# Editing a nanobody against a Ni,Fe-hydrogenase maturation factor

The target is a Ni,Fe-hydrogenase maturation factor from Synergistales, possibly a single domain of it. The binder is a 116-residue nanobody, numbered sequentially rather than by an antibody scheme.

Target sequence: MKVFIAGFGNPFREDDSVGLQLAPQIAEWLEEEGFEVNLWIGQQLLPELAYDLEGAEIALFIDADMRELPEGYMLENVLSDAALEGLNIHSMGPAWLLSLMDRLEIPKPEAWLLSISGYSFDFSETLTEQCSLNAHKAEEAFKKWWKQRKGGSSCVK

Starting nanobody: QVQLQESGGGLVQAGGSLRLSCAASGNKYPIFGMGWYRQAPGKEREFVAGISDGIAEYADSVKGRFTISRDNAKNTVYLQMNSLKPEDTAVYYCAAFIAREGRFYWGQGTQVTVSS

A model of the two together, with the target as the first chain:
């Protein structure tokens, strides 16, 4: 099973860096569990990522969220949406990228978005304490979710 | 062991210019972003400028006067500081963010002193 992990954010903007910090940890854990992982790190999603996703069976996108999510994080399935085809570059989220893959006739992965609630986006080098706690909870929840999936707890045959 | 070496600090008259450089070495993984912070006596360290993924950002207090640039091939970041003011007097620290390690690395700092 080939997994694509994308972490994105701004390293200089406090909680906006949470996806950059969490993605490598999840990727390392998946590698230790025996999966083939491709890790991408960037400040924002770009259209050329559609080609980098080719051949991935599962994609996980990890980002900060300005909303106060009830558990401090949310893991949700992402689907392509034909209504996004005319959207401008400012709506370049995971759903838009999947819609681009459809237009390019590139087979899409099963895609998931892990959103982490952030509380401060000022210039600072460290996460807020609460955002750091949310990231830890999200990581543990992801591991549990992964192990509970049918055929997701070990190497691809 | 990641090492960051700053250079280019010194004493300059108000209105003058300095160019800081910072070369990174010893990194196992690519450096995602590099930047500059500063700390004046009795104050907390503050962000000055950063560049990551080709995008530059500046603190409001330095916009229009300072320019950050990066040579990825040399793992080197530069800070061109123009129209310097006495308020710019501080120790300037180079910072590098390595995403694979989820952390910042810091230089030892270089003193910039702007006399009136």

The target's site combines loop residues G9 to R13, Q43, Q44 and F123 to E125 with helical L20, Q21 and P24 and strand residues L39, I41 and G42. All structures and binding changes here come from a computational model, not from experiment. Each mutant is made from the current lead, initially the starting nanobody, and compared with it. Edited positions always belong to the binder.

## F32H/G35V

This CDR1 pair is predicted to be deleterious. F32 packs against target P11, L20, I41, G42 and Q43, whereas the smaller, more polar histidine loses L20 and Q43. V35 adds packing on target F12, but binder S52 loses its hydrogen bond to Q43. The starting nanobody stays.

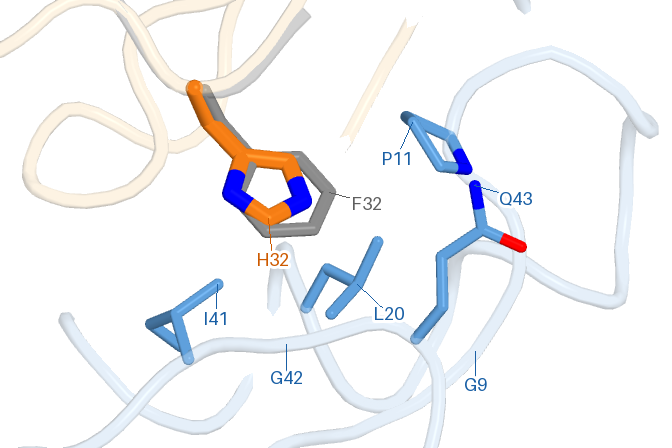
F32H beside target P11, L20 and I41, with the old side chain gray, the new one orange and target residues blue. Throughout, dashed lines are the polar contacts of just the one model drawn; the discussion ignores those that don't recur across predictions.

## I51D/S52K

Predicted binding is much weaker with these CDR2 edits, and both are dropped. Lysine spreads over target N10, F12 and Q43 but lacks serine's hydrogen bond to Q43, from which binder D53 also detaches. Crowding is plausible, though D51 also puts a charge at a normally hydrophobic position.

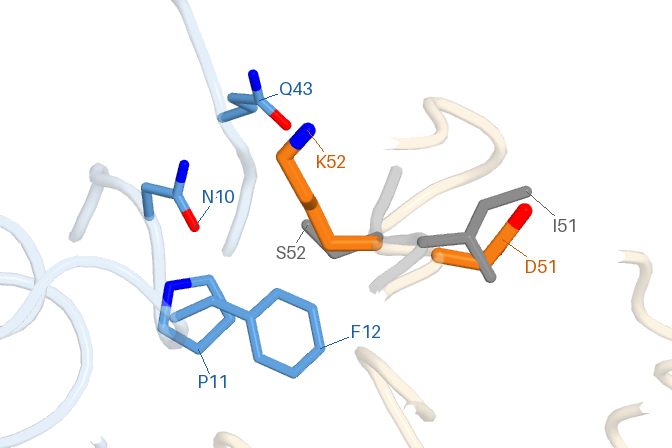
S52K and I51D with target N10, P11, F12 and Q43.

## I51Y/E57D

This mutant ranks higher and becomes the current lead. Position 51 only grazes target F12, before and after. The shorter D57 keeps the hydrogen bond to target N10 and the packing on F123, though the salt bridge to R13 is absent here. Binder D53 gains contact with target G42. These small shifts do not clearly explain the gain.

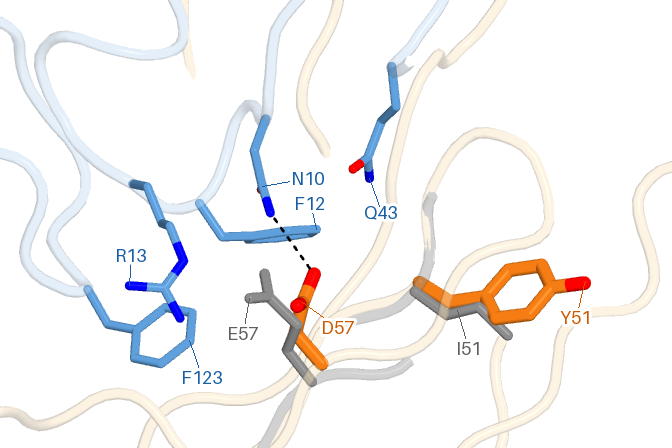
E57D and I51Y with target N10, F12, R13 and F123.

## P30D/F32Y/E101A/R103T

The modelled interaction gets stronger, and all four edits are carried forward. Y32 keeps the ring's packing and adds hydrogen bonds to the target backbone at G9, G42 and Q43. A101 in CDR3 brushes target P24, while positions 30 and 103 make no lasting contact. Binder R100 gains a salt bridge to target E31. The tyrosine is an appealing explanation, but its contribution is not isolated.

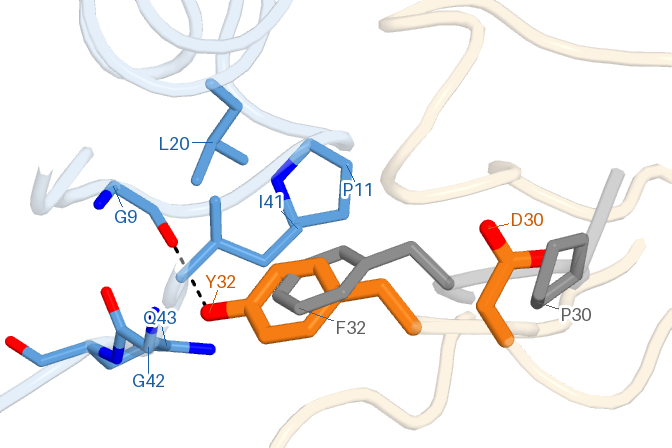
F32Y and P30D with target G9, P11, L20, G42 and Q43.

## Y32Q/F97T

The calculation strongly disfavors this pair, so the current lead stands. Q32 retains only target P11, losing the backbone hydrogen bonds, and T97 in CDR3 trades target L20 for F12. Two smaller polar side chains probably cover this hydrophobic patch less well than two rings.

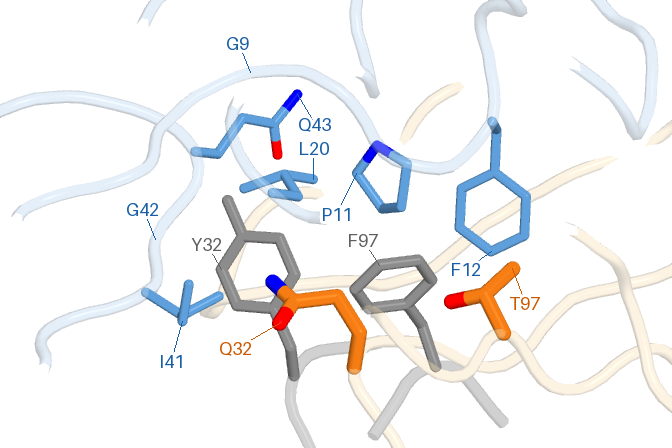
Y32Q and F97T with target P11, F12, L20 and I41.

## M34T/D53N/D57M/Y58S

These edits are predicted to be neutral and are not kept. M57 gives up the hydrogen bond to target N10 but packs on F12 as well as F123. N53 and binder S52 lose their hydrogen bonds to target Q43, while positions 34 and 58 stay peripheral. New packing may offset the lost polar contacts.

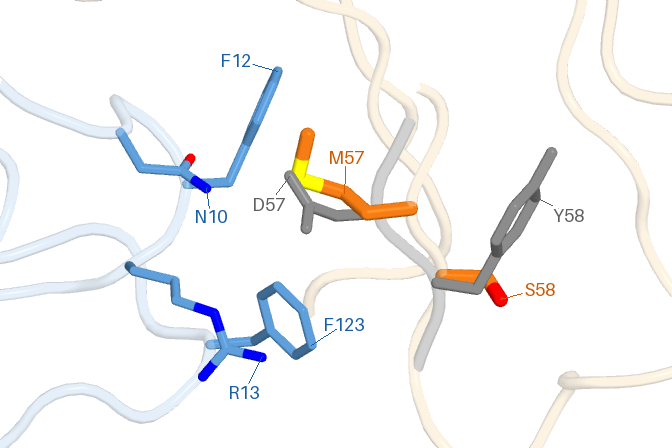
D57M and Y58S with target N10, F12, R13 and F123.

## Y32W/F104N

This mutant ranks far lower and is set aside. Tryptophan preserves tyrosine's packing but not its hydrogen bonds. In CDR3, F104 rests on target P11 and F12, whereas N104 merely skims E125. Uncovering that nonpolar pair could account for much of the loss.

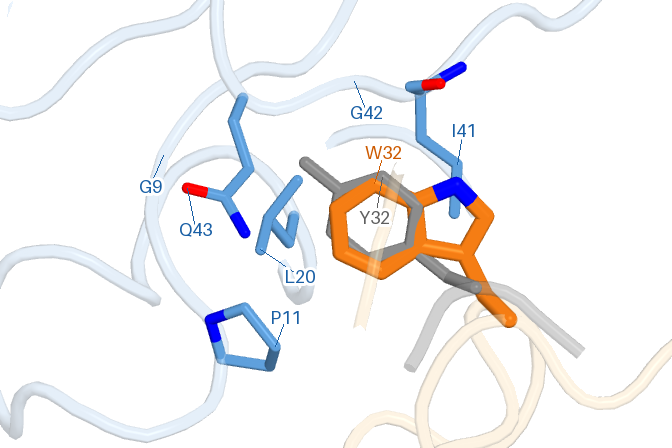
Y32W with target G9, P11, L20, I41, G42 and Q43.

## Y32H/F97D/A99D/F104K

Predicted binding falls sharply, leaving the current lead in place. The model cannot position this mutant reliably, so its contacts are unknown. Charges replace CDR3 side chains that lay on target P11, F12, L20 and I41, and burying them there would probably be costly.

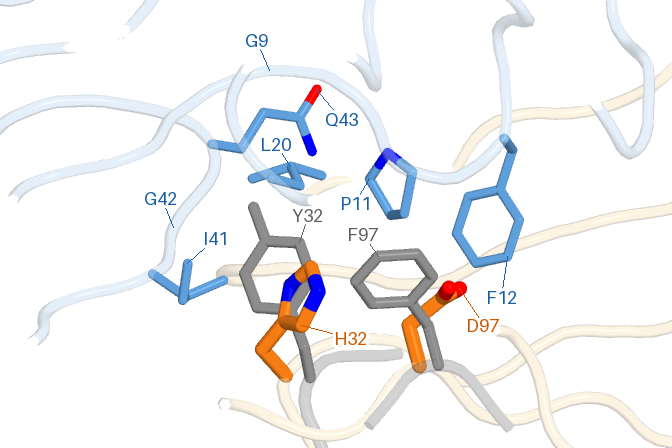
Y32H and F97D with target P11, F12, L20 and I41.

## Y29I/I31V

This CDR1 pair is predicted to be beneficial and joins the current lead. Neither position touches the target consistently, before or after, so contacts do not explain the result. An effect on the loop carrying Y32 is possible.

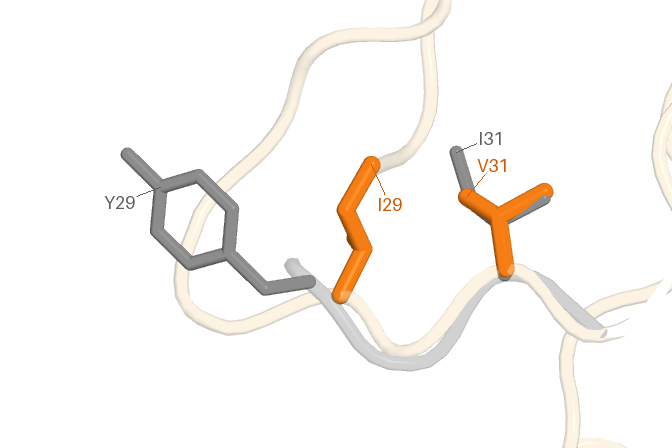
Y29I and I31V, with no target residue close enough to draw.

## Y32L/S52R/R100L/A101N

The modelled interaction gets much weaker, and the edits are discarded. L32 loses target I41 and the backbone hydrogen bonds. R52 bonds to target N10 and Q43, but binder D57 loses N10 and a salt bridge to R13 that is present in the current lead. Arginine may be displacing its neighbors. Positions 100 and 101 remain marginal.

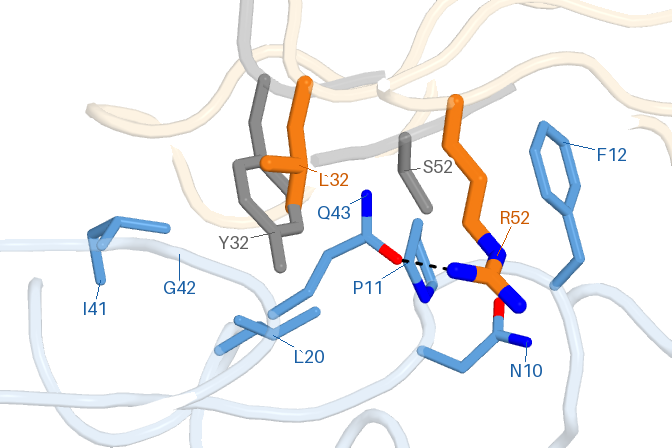
Y32L and S52R with target N10, P11, I41 and Q43.

## G35S/G50T/Y51M/Y58T

This set is heavily disfavored by the calculation and goes no further. S35 and T50 press on target F12, which the glycines hardly touched, while binder framework residues Y37 and F47 lose it. M51 and T58 make no stable contact. The glycines probably leave room for F12 to settle against the framework.

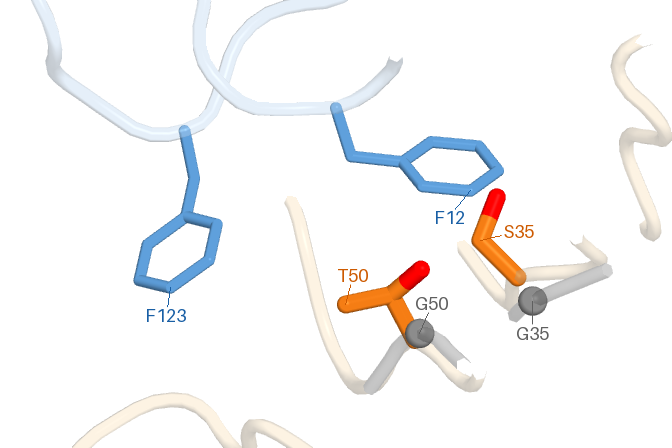
G50T and G35S with target F12 and F123.

## Y32F/Y51I

Restoring these two starting residues leaves predicted binding about the same, so the current lead keeps both tyrosines. F32 maintains the packing without the backbone hydrogen bonds, and I51 still only grazes target F12. Unless the edits cancel out, the ring at 32 matters more than its hydroxyl.

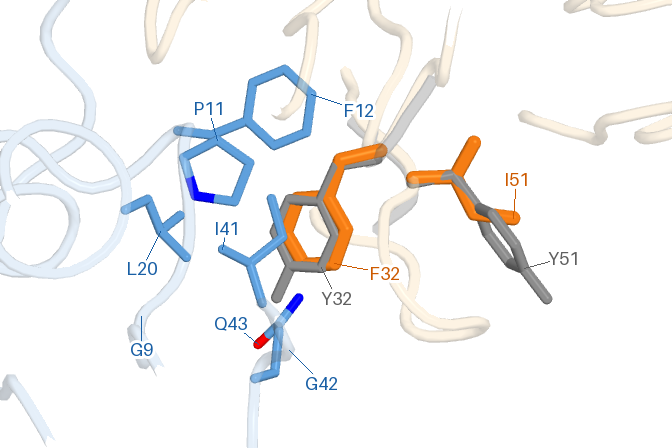
Y32F and Y51I with target P11, F12, L20 and I41.

## G35Y/Y51F/S52L/D53E

The mutant ranks much lower and is not adopted. Y35 packs on target F12 as binder Y37 loses it, and F51 stays peripheral. L52 cannot supply serine's hydroxyl bond to target Q43, although E53 adds its own bond there. Extra bulk around F12 again seems a likely cost.

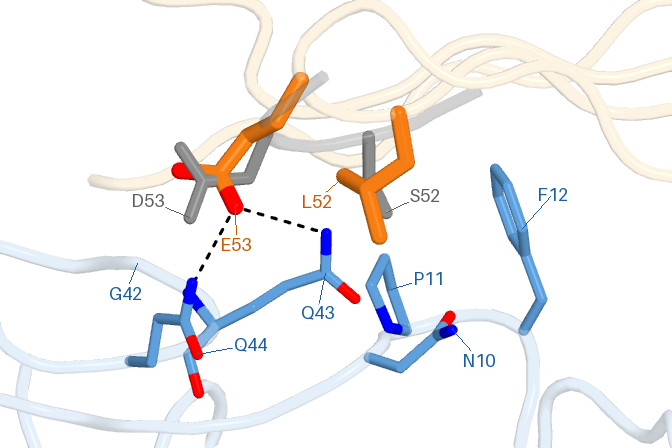
S52L and D53E with target N10, P11, F12 and Q43.

## S52T/D53Y/Y58H/F97L

These edits are predicted to be strongly deleterious, and none is retained. No dependable binding geometry emerges. They alter both the CDR2 contacts with target Q43 and the ring lying on target P11 and L20, so the cause cannot be pinned down.

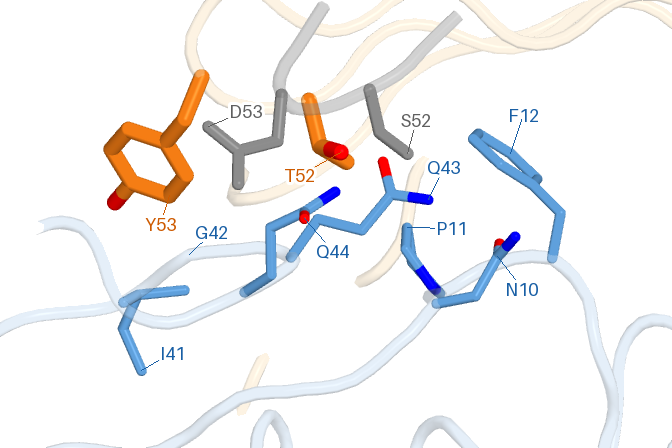
D53Y and S52T with target N10, P11, G42 and Q43.

## D30P/Y32F/G33A/Y51I

Predicted binding is weaker, and the current lead is unchanged. Since Y32F/Y51I alone is neutral, the loss points to D30P, G33A or both. A33 pushes a methyl group against target F12. P30 makes no lasting contact but could reshape CDR1.

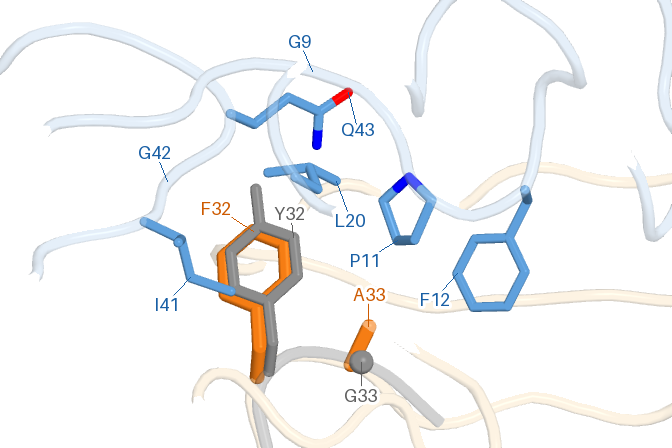
Y32F and G33A with target P11, F12, L20 and I41.

## Y32N/G50Y

The calculation ranks this pair far lower, and it is left behind. The short N32 hardly reaches the patch that tyrosine covers. Y50 hydrogen-bonds to target N10 and packs on F12 and F123, but binder F47, S52 and D57 lose F12, P11 and N10, respectively. Its new contacts seem to come at the expense of existing ones.

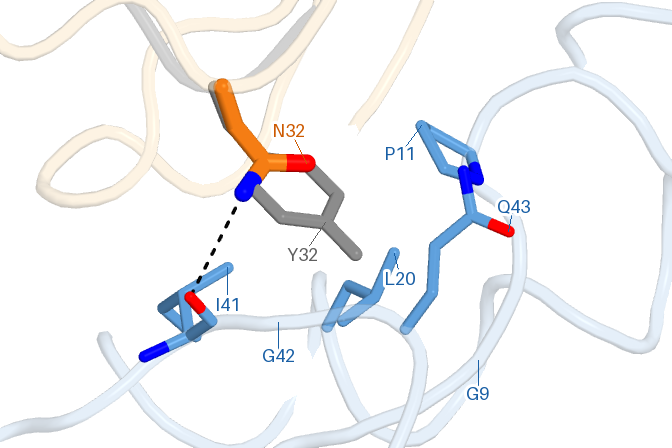
Y32N with target G9, P11, L20, I41, G42 and Q43.

## What this target wants from a binder

The best design carries Y29I/P30D/I31V/F32Y/I51Y/E57D/E101A/R103T. It ranks far above the start, with a confidently predicted interface.

Final nanobody: QVQLQESGGGLVQAGGSLRLSCAASGNKIDVYGMGWYRQAPGKEREFVAGYSDGIADYADSVKGRFTISRDNAKNTVYLQMNSLKPEDTAVYYCAAFIARAGTFYWGQGTQVTVSS

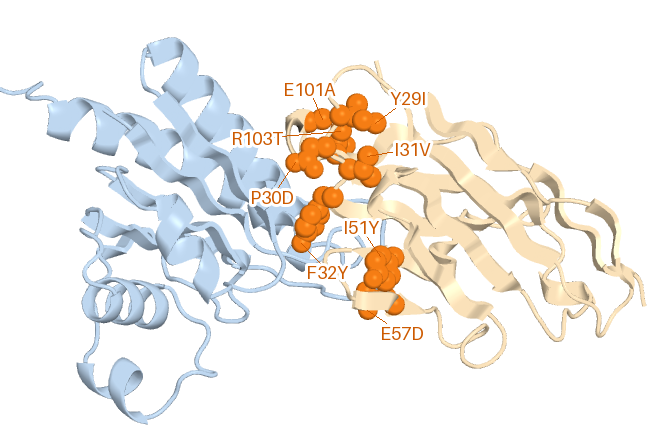
The final complex, with the target pale blue, the binder pale orange and side chains that differ from the start as orange spheres.

Because edits come in groups, preferences at single positions are inferences. The predictions favor aromatic cover for the target's hydrophobic patch: tyrosine or phenylalanine at binder position 32 over P11, L20 and I41, with binder F97 on P11 and L20, and F104 on P11 and F12. Small A99 sits against target I41.

They also favor space around target F12. Glycines at binder positions 33, 35 and 50 appear to let it rest on framework Y37 and F47, and every mutant enlarging one of them ranks lower despite the added contact.

At the polar edge, the calculation favors a small serine at 52 beside target Q43. Binder D53 also bonds to Q43, D57 engages target N10 and R13, and framework R45 pairs with target E125, though 53 and 57 show some tolerance for change. The predictions argue against bulk at 52, filling the glycine positions, and replacing the rings at 32, 97 and 104 with small polar or charged side chains.